# Fitting a nanobody to the helices of a MarR family protein

The site on this MarR family protein posed a problem of shape. Its helices present mostly nonpolar side chains, with a few polar groups among them, and a nanobody had to cover this uneven surface without leaving gaps or burying polar atoms unpartnered. Nothing was measured in a laboratory: all structures and effects were computed.

Target sequence: MIAQSEGLPRIAGRVLAMLLYDGERVSFGQLAEALQVSRGSVSSSVRMLESQQLIKRVAIAGDRQDYFQMVDDAFANMVEAAVTRARRAAADIEESLHGIPASEQGPRDRVAGYAAYYRAMGDGLDATAKTLRKS

Starting nanobody: QVKLQESGGGLVQPGESLTLSCAVSVRLFILFSVGWYRQAPGKQREMVASITIGGITNYLDSVKGRFTVSRDNTKNTVKLQMNSLKPEDTAIYYCNASLNLQFLEGNYWGQGTQVTVSS

A model of the two together, with the target as the first chain:
Amino acid sequence: MIAQSEGLPRIAGRVLAMLLYDGERVSFGQLAEALQVSRGSVSSSVRMLESQQLIKRVAIAGDRQDYFQMVDDAFANMVEAAVTRARRAAADIEESLHGIPASEQGPRDRVAGYAAYYRAMGDGLDATAKTLRKS
Amino acid sequence: QVKLQESGGGLVQPGESLTLSCAVSVRLFILFSVGWYRQAPGKQREMVASITIGGITNYLDSVKGRFTVSRDNTKNTVKLQMNSLKPEDTAIYYCNASLNLQFLEGNYWGQGTQVTVSS
């Protein structure tokens, strides 16, 4: 059973999910109503997402309410961050090989395997990001 | 709403093949890690095959060389080609799709499809 209380990052995730699954543009009021959270929580969540370049405000003529939509490259940006993390992990693991004596072949092979896994992950994620940007 | 629909299960004899297919109803399917799990009566659910968001495939040791997982990001489908089936492969097979990006988390399951390999 998922916990009933929600912190700010989880509410922000629900905002993104709503924009991803349910519509192109969503007003502030629609977010508060659909998510059943306070308007203050919606406000904080959208500011967090805006600051990370995942959503943007848009105006609709004749409507003074703020609307929000996904930034065009939001998901590519998120995947590129994952590329950076995977490649950093690989590099850190590769550096740790210098601390394992050459006589410890089993441990060295296992560590090298972990590094190779993260390298492959980074390369695959990079290809995914490039696909998302072409869309 | 993320929805997963499996198909392709059935009754077969040992040594035969089946192809399971899963249609995943979601925008930006490419963002999901996808795969297949199975559960035999009285046993715990176990991962059979998966494809990460970055395209890395993983297999349960007992199915390596016999099963192949694939995905089609244009049709939003995941397939499991099962060759050289054995009675031990008898189980309900579940399609899984998961999302774990900053702010976005989800873990979604289909209803399952029965695969029975006669003994």

Residues are numbered sequentially along each chain, not by an antibody scheme. Mutations always refer to the binder, and each variant was made from, and compared with, the best design so far.

## I30V

Binder I30, in CDR1, rested against target T128 and T131. With valine there, computed binding went down, and the mutation was dropped. The complex could not be modelled reliably, but valine is one carbon shorter and may have fallen short of the helix.

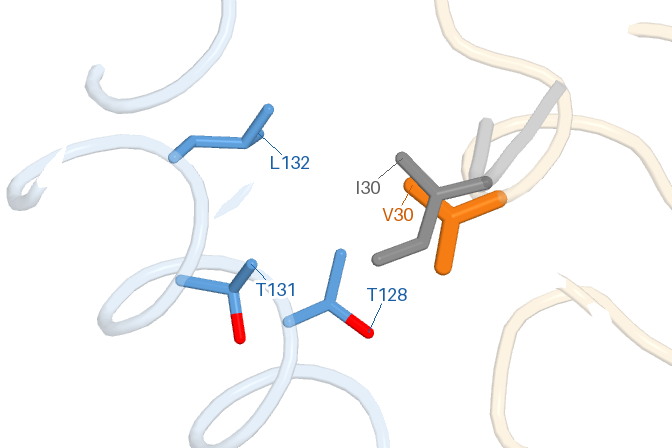
I30V beside target T128, T131 and L132, with the old side chain in gray, the new one in orange and target residues in blue. In every panel, a dashed line is a polar contact in that particular model; some don't hold up in repeat predictions, and the text doesn't count them.

## G54A

Binder G54, in CDR2, only grazed target G124, L125 and T128. Alanine was predicted to strengthen binding and was carried forward. It sat against target M121, G124 and L125, although binder I56 lost contact with target A120. A helical glycine leaves a shallow hollow, and the new methyl group probably filled the one at target G124.

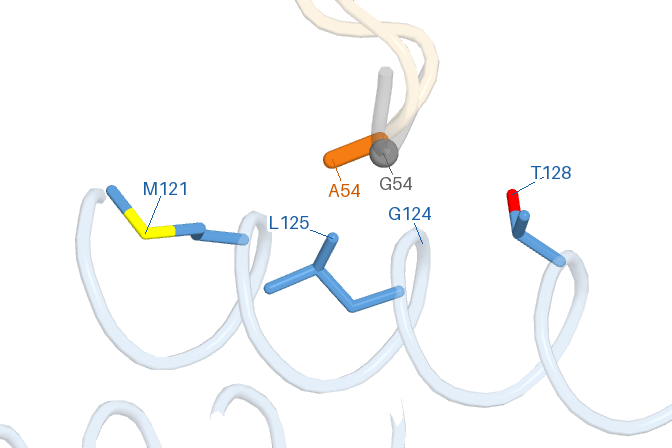
G54A with target M121, G124, L125 and T128.

## S33D/T52S/A54G/L104F

Binder S33 and T52 had no stable contacts, A54 lay against target M121, G124 and L125, and L104 in CDR3 met target L16, A17 and F75. The predicted effect was negative, and the set was discarded. Binder D33 and S52 stayed out of contact, and F104 added target M78, but G54 hardly reached its helix. Losing the methyl group was a plausible cause, though it was not isolated here.

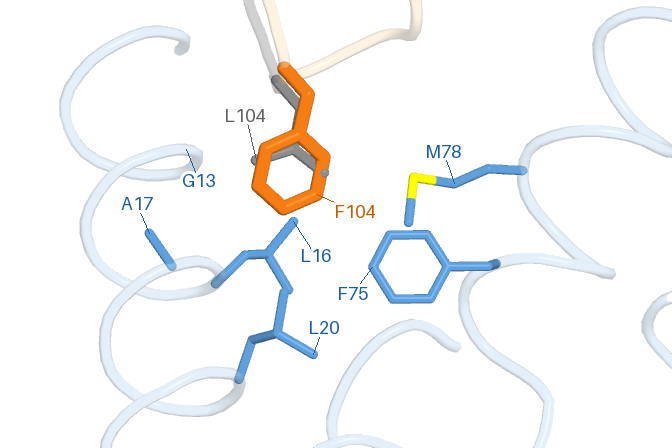
L104F among target L16, A17, L20, F75 and M78.

## I30S

Binder I30 now touched target L132 as well as T128 and T131. Serine sent computed binding sharply down, so isoleucine stayed. No dependable pose emerged. Together with the milder loss for valine, this suggested that the position needed nonpolar bulk.

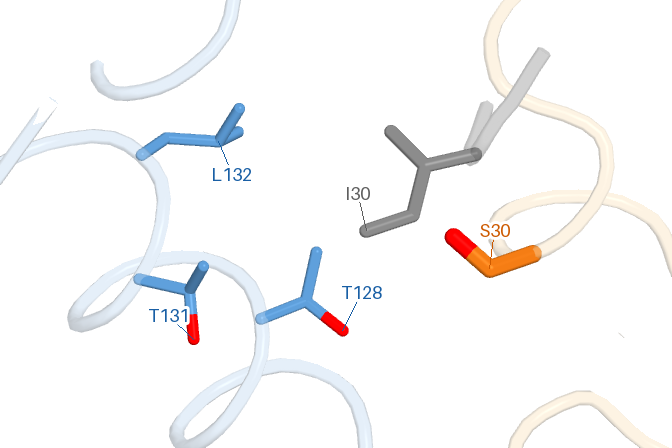
I30S next to target T128, T131 and L132.

## A54G/L99I

Binder A54 covered target M121, G124 and L125, while L99 in CDR3 brushed target L20 and Y21. This variant was expected to be a weaker binder and was set aside. Binder I99 skimmed only target Y21, and G54 was again loosely engaged. Binder I56 regained target A120, which apparently did not make up the difference.

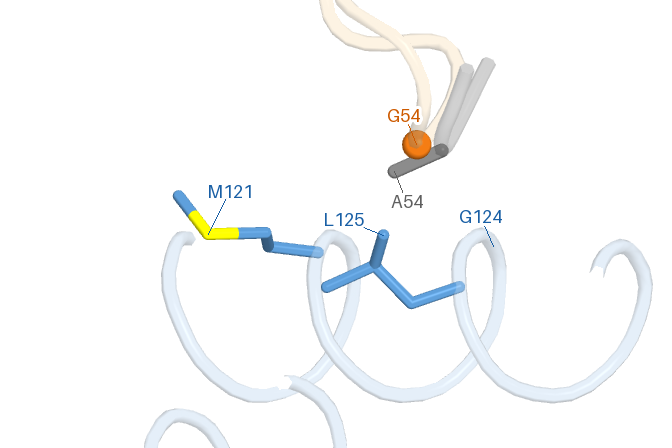
A54G facing target M121, G124 and L125.

## R27W/F103Y

Binder R27, in CDR1, made glancing contact with target L19, L20 and E24. Binder F103, in CDR3, occupied a pocket formed by target P9, A12, L16, M48, L49, Q52 and L54. Computed binding went up, and both mutations were kept. Binder W27 settled on target L20, and Y103 preserved the pocket contacts while adding a hydrogen bond to target Q52. Either the broader nonpolar face or the partnered hydroxyl could have been responsible.

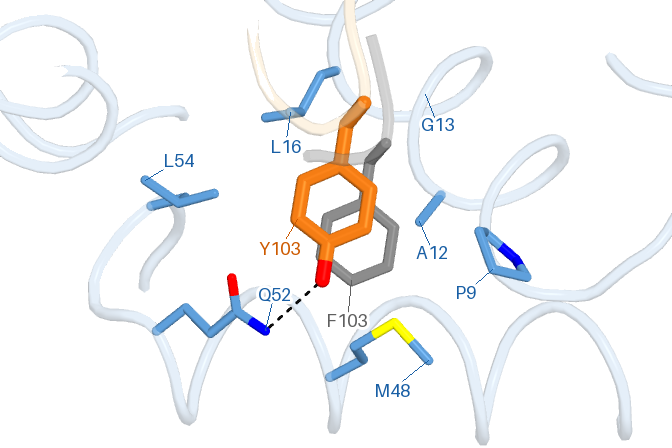
F103Y surrounded by target P9, A12, L16, M48, Q52 and L54.

## L101G

Binder L101, in CDR3, leaned on target M78. Glycine was predicted to be very harmful and was rejected. The model could not place this variant with confidence. Removing the side chain probably cost a nonpolar contact and may also have made the loop more flexible.

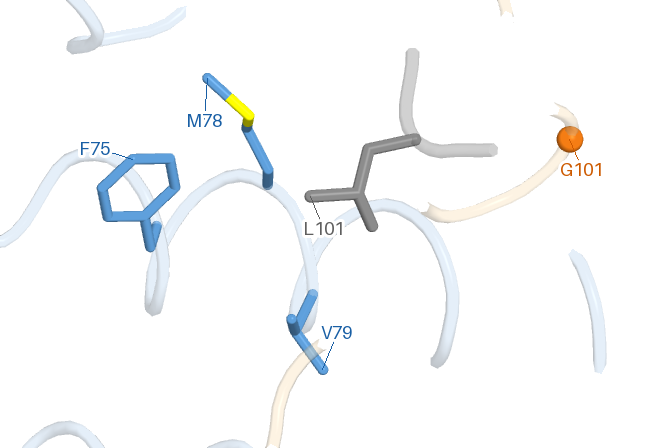
L101G, overlaid on the earlier design's pose, near target F75, M78 and V79.

## A54K/I56L/Q102W/Y103V

In CDR2, binder A54 lay against the helix at target G124, and I56 against target Y117 and M121. In CDR3, Q102 hydrogen-bonded to target Q52 and R85, and Y103 filled its pocket. The predicted effect was strongly negative, and none of the mutations was retained. Without a trustworthy pose, the cause remained open: lysine may have crowded the hollow, tryptophan could not reproduce glutamine's hydrogen bonding, and valine probably underfilled the pocket.

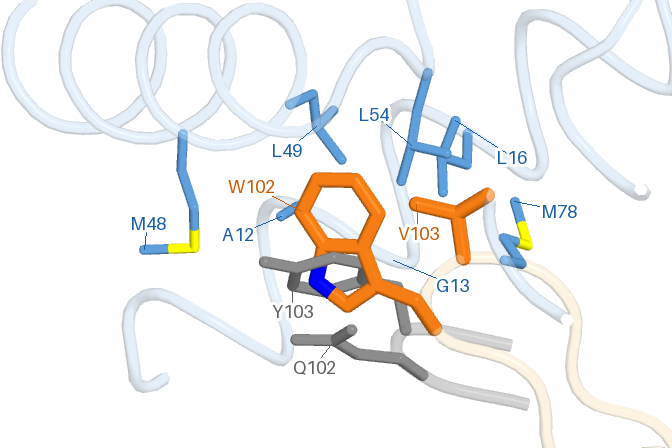
Y103V and Q102W, overlaid on the earlier design's pose, with target A12, L16, M48, L49, L54 and M78.

## I53V/Y103S

Binder I53, in CDR2, touched target L125 and hydrogen-bonded through its backbone to target T128, while Y103 held the pocket beside target Q52. Computed binding went down steeply, and the pair was dropped. The binding mode was left uncertain. Valine could in principle keep a backbone bond, so the lost aromatic ring was the likelier, though unproven, cause.

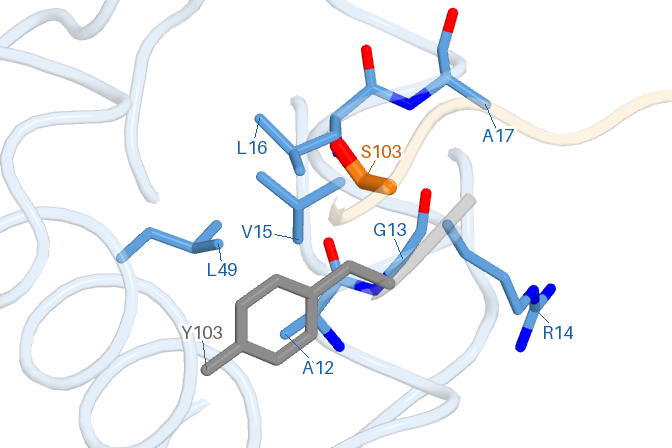
Y103S, overlaid on the earlier design's pose, near target A12, G13, L16 and L49.

## L31N/Y103R

Binder L31, in CDR1, contacted target F75, and Y103 lay among the pocket residues, including target L16, M48 and L49. These mutations were predicted to weaken binding greatly and were not adopted. No credible complex was obtained. Both put strongly polar groups in largely nonpolar surroundings, where shedding water would presumably be costly.

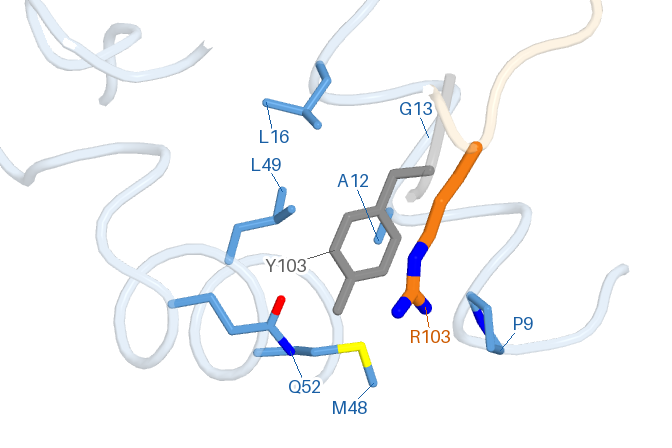
Y103R, overlaid on the earlier design's pose, amid target P9, A12, L16, M48, L49 and Q52.

## W27R/L28I/A54G/Y103F

Binder W27 touched target L20, L28 met target F75 and L132, A54 sat by target G124, and Y103 hydrogen-bonded to target Q52. The combination was predicted to be harmful, leaving the best design so far unchanged. Binder R27 and G54 made only faint contacts, and I28 exchanged target L132 for L20. Binder F103 lacked the hydrogen bond and held only target L49, Q52 and L54. Phenylalanine had filled the whole pocket earlier, so the other mutations may have contributed to that retreat.

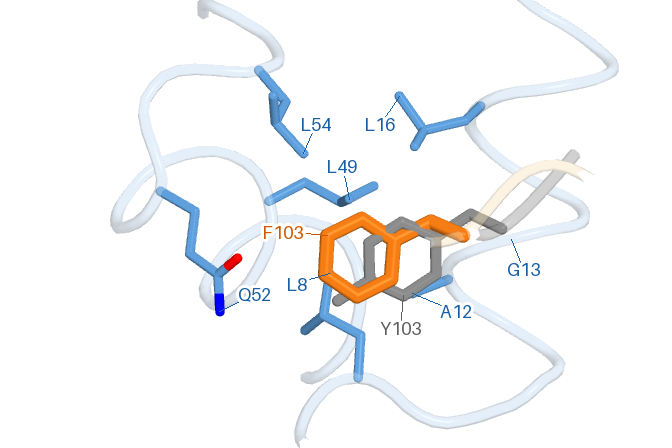
Y103F with target A12, L16, L49, Q52 and L54.

## L31I

At this stage binder L31 touched only target F75. The predicted effect of isoleucine was positive, and it was carried forward. Binder I31 kept target F75 and also reached L132, which leucine had touched in some earlier designs. Since the two residues are isomers, the gain probably came from the position of the branch.

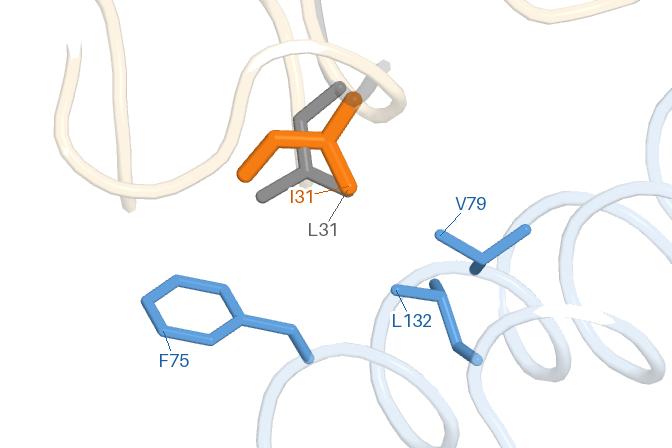
L31I beside target F75, V79 and L132.

## S33D/L99Y/G106L/N107D

None of binder S33 in CDR1 or L99, G106 and N107 in CDR3 had a persistent target contact. The variant was expected to be a stronger binder and became the best design so far. Binder Y99 engaged target F75 and M78, and L106 covered target L20 and Y21, while neither aspartate made a stable contact. Binder L101 shifted from target M78 to V79 and A82, and Q102 gained contact with target M78 as L104 lost it. The added nonpolar coverage was the likely benefit, but no mutation was tested alone.

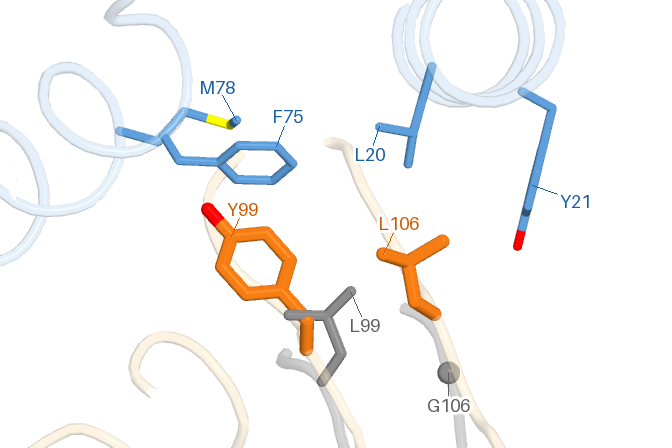
L99Y and G106L with target L20, Y21, F75 and M78.

## I31W/Q102L

Binder I31 bridged target F75 and L132, while Q102 hydrogen-bonded to target Q52 and touched M78. Computed binding went far down, and the pair was rejected. The pose was too uncertain to interpret. Tryptophan may have been too large for its space, and leucine could not supply the hydrogen bond.

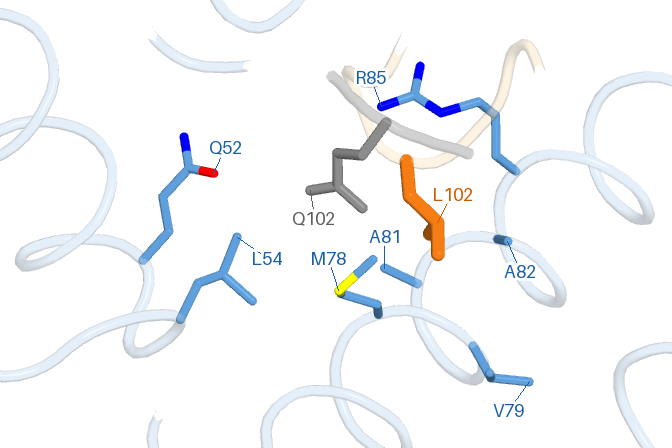
Q102L near target Q52, M78, A82 and R85.

## W27Y/I31T/L104I/L106Y

Binder W27 contacted target L20 and F75, and I31 met target F75 and L132. Binder L104 lay on target L16, A17 and F75, and L106 on target L20 and Y21. This set was predicted to weaken binding severely and was discarded. No reliable structure resulted, but altering so many side chains around target L20 and F75 may have spoiled their joint fit.

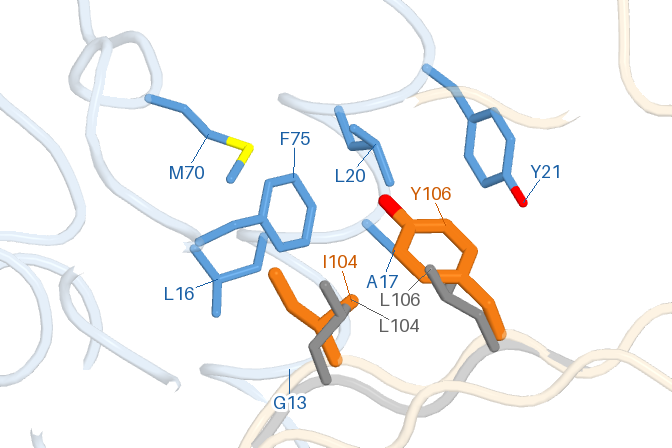
L104I and L106Y, overlaid on the earlier design's pose, with target L16, A17, L20, Y21 and F75.

## I31L/A54G/Y99L/L106G

Binder I31 touched target F75 and L132, A54 the helix around target G124, Y99 target F75 and M78, and L106 target L20 and Y21. Restoring the starting residues had a large negative predicted effect, so the reversions were not kept. Binder L31 lost target L132, G54 loosened, and L99 and G106 disengaged. Binder Q102 also lost its hydrogen bond to target Q52. The loss probably reflected thinner contact across all three loops.

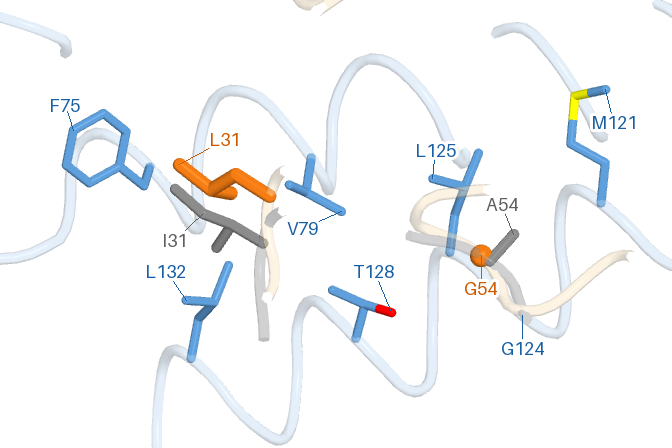
A54G and I31L with target F75, M121, G124, L125 and L132.

## The final design

The best design overall arose from S33D/L99Y/G106L/N107D and also carried R27W/L31I/G54A/F103Y. It had a confidently modelled interface and was predicted to bind far more strongly than the starting nanobody.

Final sequence: QVKLQESGGGLVQPGESLTLSCAVSVWLFIIFDVGWYRQAPGKQREMVASITIAGITNYLDSVKGRFTVSRDNTKNTVKLQMNSLKPEDTAIYYCNASYNLQYLELDYWGQGTQVTVSS

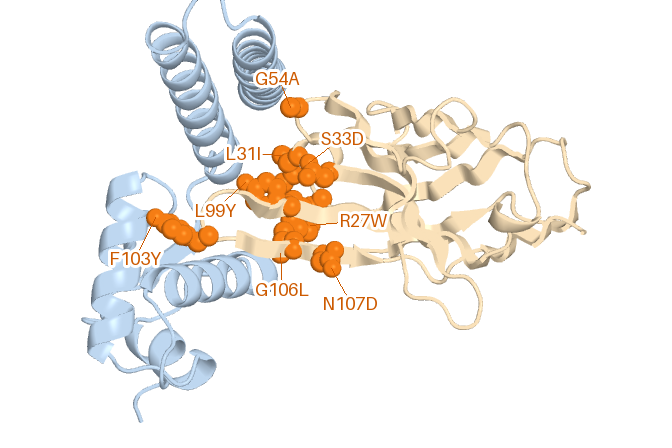
The final complex, with the target in pale blue, the binder in pale orange and side chains that differ from the start as orange spheres.

## What the target wants from a binder

The predictions favored closely fitted nonpolar side chains from all three loops. Single mutations gave the clearest evidence: isoleucine at binder 30 against target T128, T131 and L132, isoleucine at 31 between target F75 and L132, alanine at 54 over target G124, and leucine rather than glycine at 101, near target M78, V79 and A82.

Combined mutations supported, less directly, tryptophan at binder 27, tyrosine at 99 and leucine at 106, covering target L20, Y21, F75 and M78. They also favored an aromatic ring in the pocket at binder 103, where tyrosine could join binder Q102 in hydrogen-bonding to target Q52. Binder L28, I53, I56 and L104 supplied further nonpolar contacts, and Y108 hydrogen-bonded to target Y21.

The predictions argued against shortening binder 30 or placing glycine at 54 or 101. With less certainty, they disfavored small or charged residues at 103, polar or very bulky ones at 31, and loss of the amide at 102.